# Mutating a minibinder against a DC1 domain-containing protein

The target, a DC1 domain-containing protein from Brassicaceae: MRDEVRSIPSQTSPPVDVECLNTHEHQLHLVPRLIDFTCNACGTQGNRNPYFCLPCNFMIHRECIDLPRVININRHDHLISYTPRLGHGEWKCRVFRKKVEGFYGAYSCSKCATFAVHARCATRTGVWDMVEREGTPEEEEIVP

The starting 94-residue minibinder: SIVMEIVKLADEFMKVLDKYEKKGESPELIEEMKDLLQAINHGIMKKWGEDNKEINDVMDEIVDVLDGPPGVPLDFEKARKLLEKLKKVVKENQ

The two are predicted to dock like this:
Amino acid sequence: MRDEVRSIPSQTSPPVDVECLNTHEHQLHLVPRLIDFTCNACGTQGNRNPYFCLPCNFMIHRECIDLPRVININRHDHLISYTPRLGHGEWKCRVFRKKVEGFYGAYSCSKCATFAVHARCATRTGVWDMVEREGTPEEEEIVP
Amino acid sequence: SIVMEIVKLADEFMKVLDKYEKKGESPELIEEMKDLLQAINHGIMKKWGEDNKEINDVMDEIVDVLDGPPGVPLDFEKARKLLEKLKKVVKENQ
Repeated sequence: MRDEVRSIPSQTSPPVDVECLNTHEHQLHLVPRLIDFTCNACGTQGNRNPYFCLPCNFMIHRECIDLPRVININRHDHLISYTPRLGHGEWKCRVFRKKVEGFYGAYSCSKCATFAVHARCATRTGVWDMVEREGTPEEEEIVP
Repeated sequence: SIVMEIVKLADEFMKVLDKYEKKGESPELIEEMKDLLQAINHGIMKKWGEDNKEINDVMDEIVDVLDGPPGVPLDFEKARKLLEKLKKVVKENQ
């Protein structure tokens, strides 16, 4: 059945080494194991195949490698942008109503200092239109 | 109306809870529950925002029951009661 010596590289295998767009500055390496972890990029749990940066002890979901930088969601009137570390504060996710931990990445708003959404909540179908915006910050809403 | 839509979503949620209770957890049911929760929350935020304490307290309780501590099983009866309460309070606050 297999008719050639040049096998297709591991079929549909996830990449072993990756560069993140916005979530981490170092290369990450796939750990192909069942491992329970808290994702540093989004703050939610994972249970397998994290991407790991040993020097930083930084571990993320595969899905978080390419989290978009600037998006529009149907819960907010301004563009929101990904930050790898939300920082000090008390935030409640506008989408899911649970606390957003400042230690992990999230989406925030440059015009609304207390606005935050979990990265995985902001990028859900039905919330995000699946279009990454260019990220130029020039769209100030005109006050009516 | 936004109130009618929230009521429909809450009824749909109760049907999903029935399936979950009878068949057990599945990834599809979990995702459907998350979709319904975020849609209900969207309606609440669109019509009342954070200003209506009664409605927001009920919604916070619903989220707490559905996304509770690890190892604590879902309390289906409490979830149903809270969803019925949600339907009542949104109608009363139209």

The site lay in the target's loops, where Arg75, Lys92, Arg94, Arg97, Lys98 and Arg124 formed a positively charged surface around Val95 and Phe96. The binder met it mainly with helices 2 and 3. Nothing was measured: all structures and outcomes came from structure prediction. Each round mutated the best binder so far, the current lead, and was compared with it.

## Polar contacts on helices 2 and 3

Round 1 tested Gln38His+Asp60Glu. On helix 2, Gln38 had hydrogen-bonded to the target's Arg75, while on helix 3, Asp60 had formed salt bridges with the target's Lys92 and Arg97. Swapped into the current lead, the pair was predicted to impair binding and was dropped. The variant could not be placed reliably on the target. Histidine is stiffer than glutamine and glutamate is longer than aspartate, so either could have disturbed the fit.

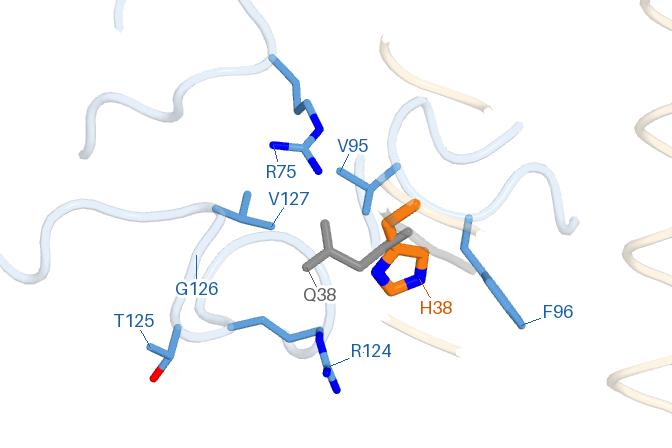
Gln38His near the target's Arg75, Phe96 and Arg124, with the old side chain gray, the new one orange and target residues blue. Each close-up shows one of several predicted models, with close polar atoms joined by dashes; the description keeps to bonds found in a majority of the models.

Round 2 tried Asn56Leu on helix 3, where asparagine had hydrogen-bonded to the target's Arg97 through both backbone and side chain. With this mutation, predicted binding weakened sharply, and the lead stayed unchanged. Again no dependable complex emerged. Leucine is similar in size but has no side-chain hydrogen-bonding group, which probably made it a poor partner for arginine.

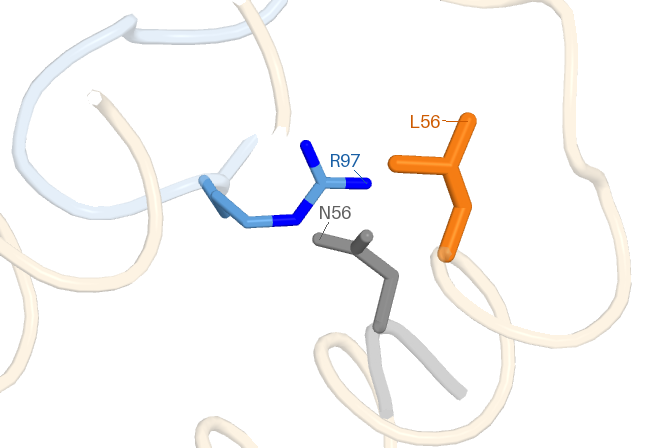
Asn56Leu beside the target's Arg97.

## Around the target's Phe96 and Arg97

Round 3 combined Leu37Phe+Leu74Ile. Leu37, on helix 2, had rested against the target's Phe96, whereas the binder's Leu74 lay in a loop with no lasting target contact. The binder bearing both was predicted to stick better and became the current lead. Phe37 reached the target's Arg97 as well as Phe96, while Ile74 stayed out of contact, and the binder's Asp64 and Asp67 lost contacts with the target's Lys98. An aromatic ring can pack against both another ring and an arginine, a plausible source of the gain, although neither mutation was tested alone.

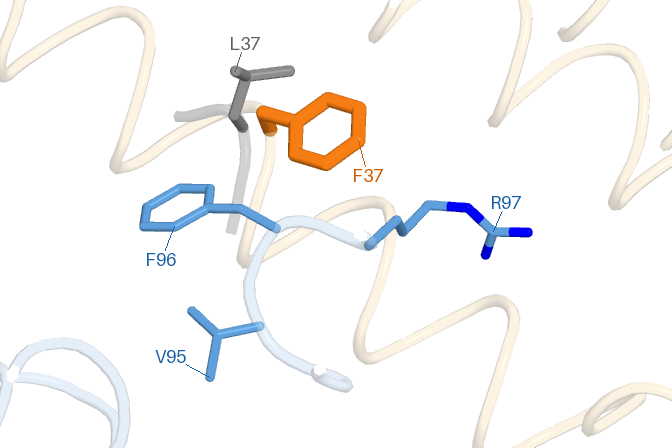
Leu37Phe with the target's Val95, Phe96 and Arg97.

Round 4 applied Asn56Leu to this new lead, in which Asn56 still hydrogen-bonded to the target's Arg97. The modelled interaction lost much of its strength, and the mutation was discarded. Leu56 merely lay against Arg97, which also lost its hydrogen bond with the binder's Asn41 and its packing with Met59. Asparagine may have helped hold the arginine where neighboring binder residues could engage it.

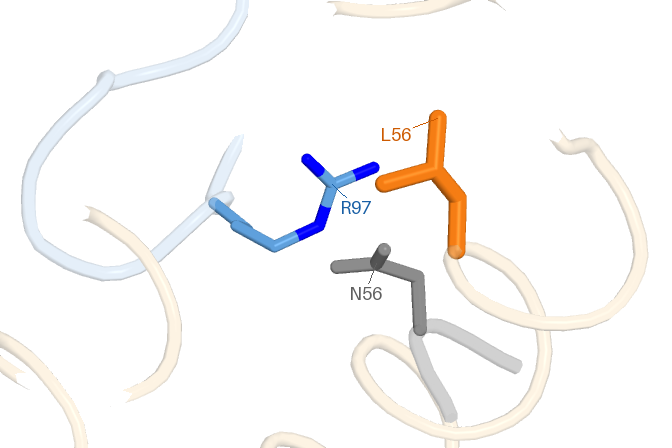
Asn56Leu and the target's Arg97, in the binder carrying Phe37.

Round 5 introduced Lys34Met on helix 2. The lysine had leaned on the target's Phe96 and Arg124, bringing two positive charges close together. With Met34 installed, the design was predicted to be an inferior binder and was set aside. Methionine kept the Phe96 contact but left Arg124, and the binder's Gln38 lost its side-chain hydrogen bond to the target's Arg75 and its packing on Phe96. Removing the apparent repulsion may not have made up for those losses.

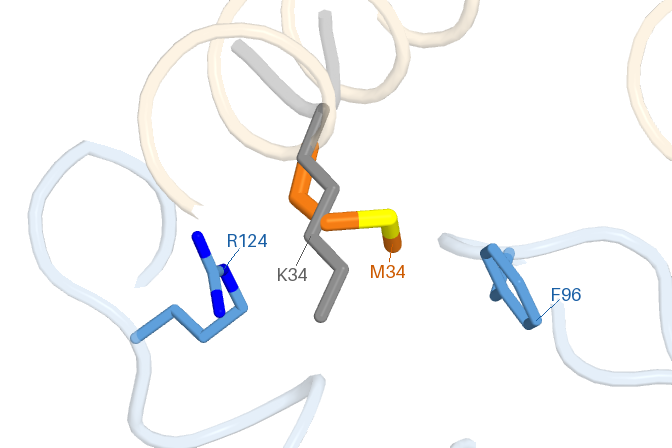
Lys34Met with the target's Phe96 and Arg124.

## Helix 4, away from the site

Round 6 tested Ala79Leu, at a helix 4 position with no persistent target contact. The predicted interaction was essentially unaffected, so the lead kept alanine. Leu79 did not reach the target either. Contacts shifted elsewhere, including a restored salt bridge between the binder's Asp64 and the target's Lys98, without clear net benefit.

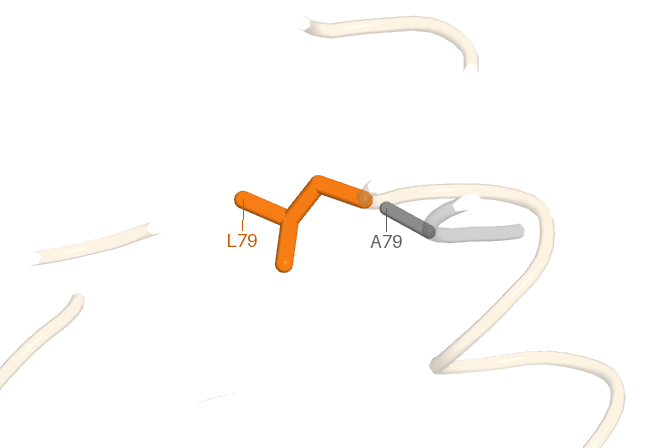
Ala79Leu, with no target residue near enough to be drawn.

## Helix 2 and the target's arginines

Round 7 tried Met45Glu, replacing a helix 2 methionine that had only grazed the target's Arg94 and Arg97. Swapped into the current lead, it boosted predicted binding and was carried forward. Glu45 formed a salt bridge with Arg94, and the binder's Gln38 turned its side-chain hydrogen bonding from the target's Arg75 to Arg124 and the backbone of Thr125. The likely explanation was that a marginal nonpolar contact had become a complementary charge pair.

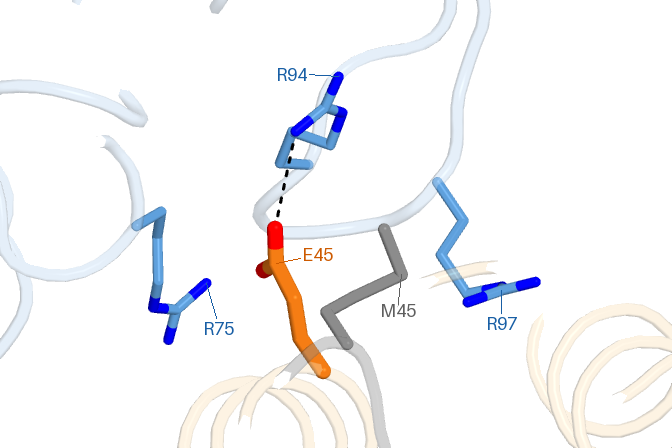
Met45Glu near the target's Arg75, Arg94 and Arg97.

Round 8 tested Gln38Gly. Besides those new hydrogen bonds, Gln38 had packed on the target's Phe96 and bonded to Arg75 through its backbone. With glycine, computed binding weakened greatly, and glutamine was retained. Only the backbone bond survived at this position. Losing the side chain probably left a gap between the target's loops, and glycine also tends to destabilize helices.

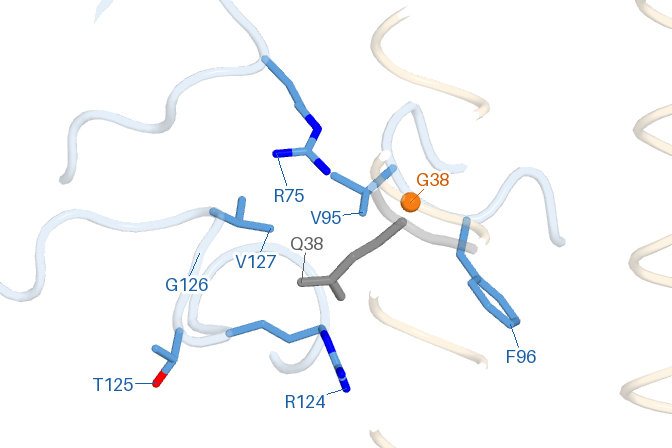
Gln38Gly among the target's Arg75, Phe96, Arg124 and Thr125.

Round 9 paired His42Tyr+Glu45Gln. His42, on helix 2, had packed against the target's Asn74 and Arg75 and hydrogen-bonded to the Asn74 backbone, while Glu45 had paired with the target's Arg94. The binder bearing these mutations was predicted to stick less well than the current lead and was not kept. Tyr42 preserved the packing but not the hydrogen bond, and neutral Gln45 only brushed Arg94 and Arg97, as methionine had. Either loss could have accounted for the decline.

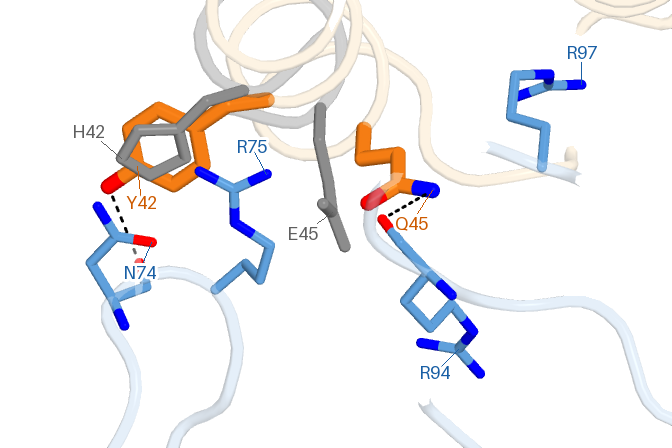
His42Tyr+Glu45Gln with the target's Asn74, Arg75, Arg94 and Arg97.

## Helix 3 opposite the target's Lys92 and Arg97

Round 10 introduced Asp60Gly, at the aspartate that bridged the target's Lys92 and Arg97. The predicted interaction lost considerable strength against the current lead, and the variant was dropped. Its position on the target was too uncertain to read contacts from. The missing charge and a more flexible helix were both possible causes.

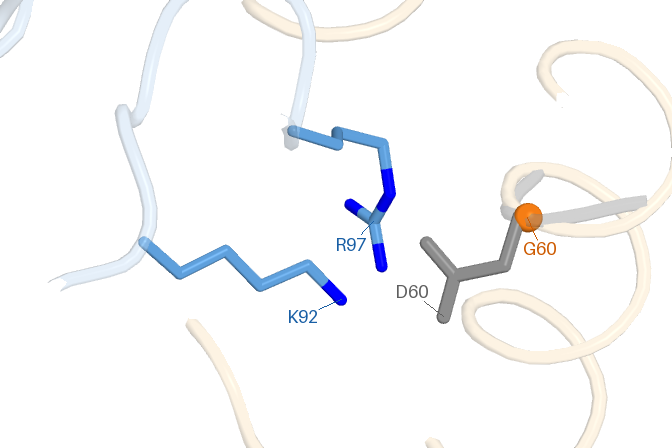
Asp60Gly, overlaid on the earlier design's pose, with the target's Lys92 and Arg97.

Round 11 replaced the same bridging aspartate through Asp60Ser. With serine installed, the design was expected to be a far inferior binder, so Asp60 stayed. Ser60 made no lasting target contact, and the binder's His42 lost its hydrogen bond to the target's Asn74. Serine is small and polar but uncharged, suggesting that the lost carboxylate, more than flexibility, explained both this result and that of glycine.

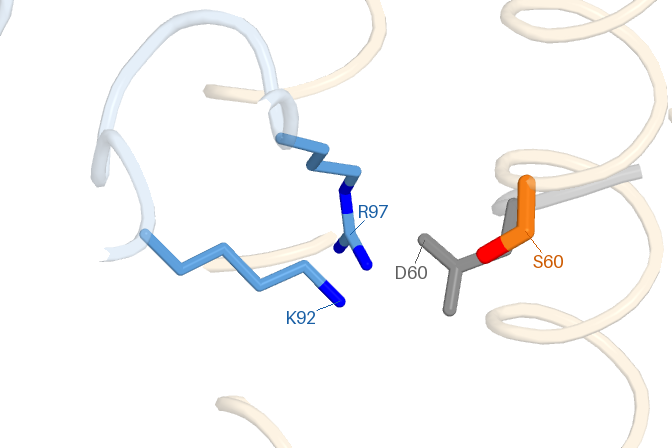
Asp60Ser facing the target's Lys92 and Arg97.

## The middle of helix 2 and the supporting scaffold

Round 12 tested Gln38Asp, at the glutamine touching the target's Arg75, Phe96, Arg124 and Thr125. The predicted interaction suffered badly, and the lead was unchanged. Asp38 made a salt bridge with Arg124 but gave up the other contacts. Together with the glycine result, this suggested that glutamine's reach and its ability to both donate and accept hydrogen bonds were worth more here than a negative charge.

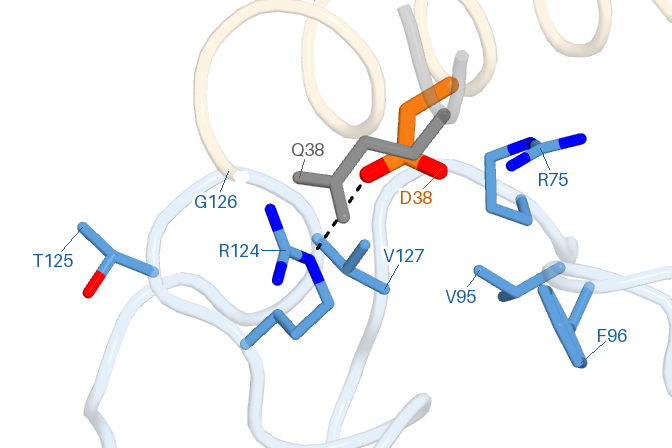
Gln38Asp with the target's Arg75, Phe96, Arg124 and Thr125.

Round 13 returned to Ala79Leu, at the noncontacting helix 4 position, now alongside Glu45. Swapped into this lead, the mutation boosted predicted binding and was adopted. Leu79 still did not touch the target. Elsewhere, the binder's Val63 gained packing on the target's Phe96, Asp64 paired with Lys98, Gln38 switched from Arg124 back to Arg75, and Lys34 lost contact with Arg124. Leucine may have adjusted the packing of the helices, but several of these shifts also occurred in round 6, so the contacts did not explain the different outcome.

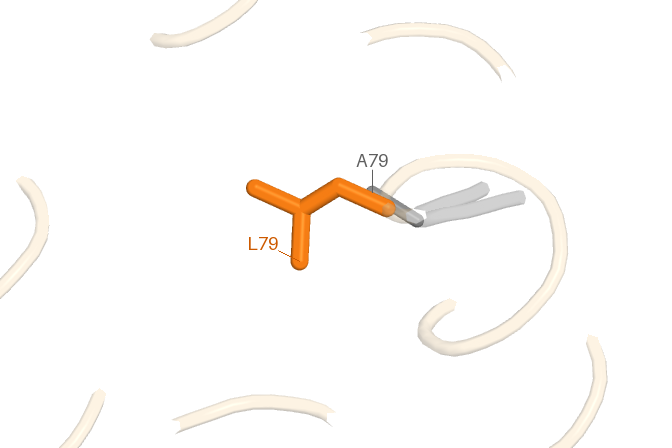
Ala79Leu in the binder carrying Glu45, with no target residue close enough to show.

Round 14 combined His42Arg+Glu45Asp, replacing the binder's partners for the target's Asn74 and Arg75 and for its Arg94, respectively. With both, modelled binding weakened markedly, and neither was kept. Arg42 maintained the packing but lost the hydrogen bond to the Asn74 backbone, while Asp45 still paired with Arg94. The binder's Lys34 and Phe37 also lost their packing on the target's Phe96. A positive charge beside Arg75 may have been unfavorable, but the shorter acid could also have pulled the helix out of position.

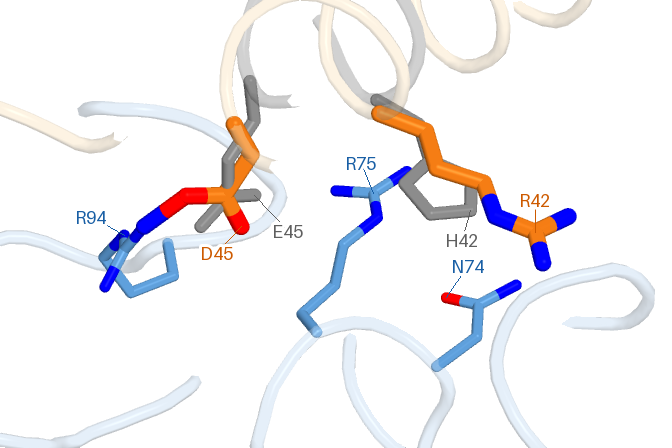
His42Arg+Glu45Asp beside the target's Asn74, Arg75 and Arg94.

Round 15 tested Phe37Leu+Ile74Leu, restoring both starting residues. Phe37 had packed on the target's Phe96 and Arg97, and the binder's Ile74 had made no sustained contact. The binder bearing the pair was predicted to stick far worse, and the reversal was rejected. Leu37 reached only Phe96, and the binder's Asn41 lost its hydrogen bond to the backbone of the target's Val95. This agreed with round 3 in suggesting a role for the ring, again without separating the two positions.

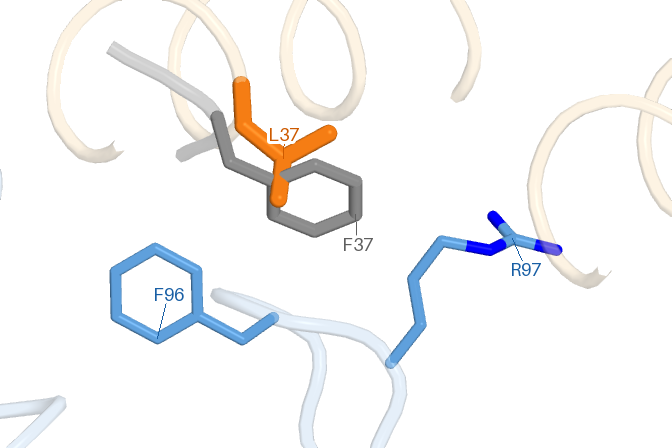
Phe37Leu with the target's Phe96 and Arg97.

Round 16 tried Asp35Gln on helix 2, where aspartate had formed a salt bridge with the target's Arg124. The computed interaction kept about the strength of the current lead, which retained Asp35. Gln35 packed against Arg124 and hydrogen-bonded to it and to the backbone of the target's Thr125, apparently compensating for the lost charge.

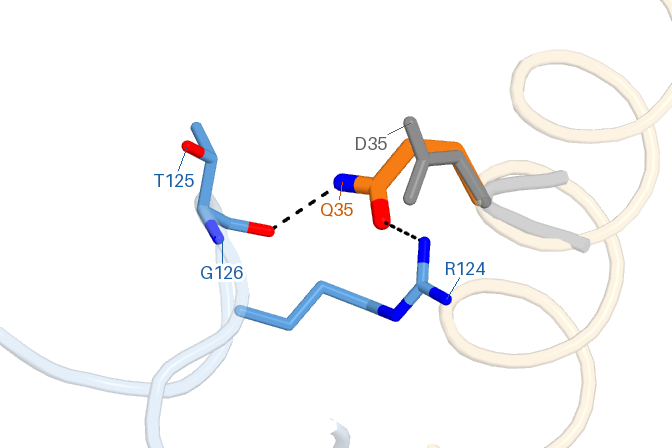
Asp35Gln near the target's Arg124, Thr125 and Gly126.

## The whole interface

The best design came from round 13 and carried Leu37Phe+Met45Glu+Leu74Ile+Ala79Leu. Its interface was modelled with confidence, and it was predicted to bind far better than the starting design.

Its sequence: SIVMEIVKLADEFMKVLDKYEKKGESPELIEEMKDLFQAINHGIEKKWGEDNKEINDVMDEIVDVLDGPPGVPIDFEKLRKLLEKLKKVVKENQ

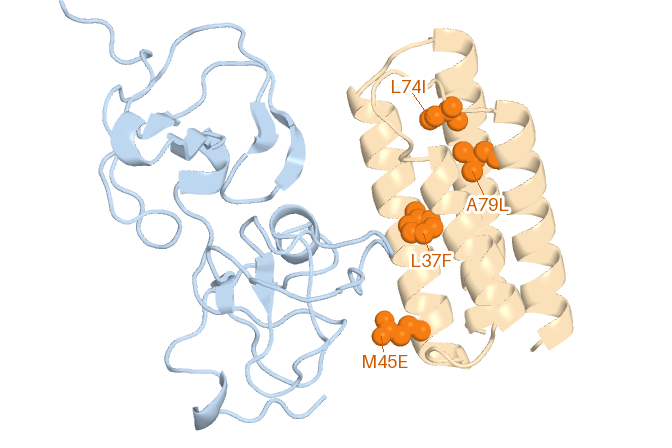
The final complex, with the target pale blue, the binder pale orange and side chains that differ from the start as orange spheres.

The predictions favored acids placed to meet this target's basic loops, notably the binder's Asp60 against Lys92 and Arg97, and Glu45 against Arg94. At binder position 35, neutral glutamine served about as well as aspartate. Around the target's Phe96 and Arg97, they favored Phe37, tested only together with Ile74, and a hydrogen-bonding Asn56, with the untested Asn41 holding the target's backbone. They also preferred Gln38 for its reach and Lys34 over methionine, while His42 was never bettered in the paired mutations. Leu79 helped from outside the interface, though only in the binder carrying Glu45.

The predictions argued against removing the charge at binder position 60, putting leucine at 56, or shortening the side chain at 38, even in exchange for a salt bridge.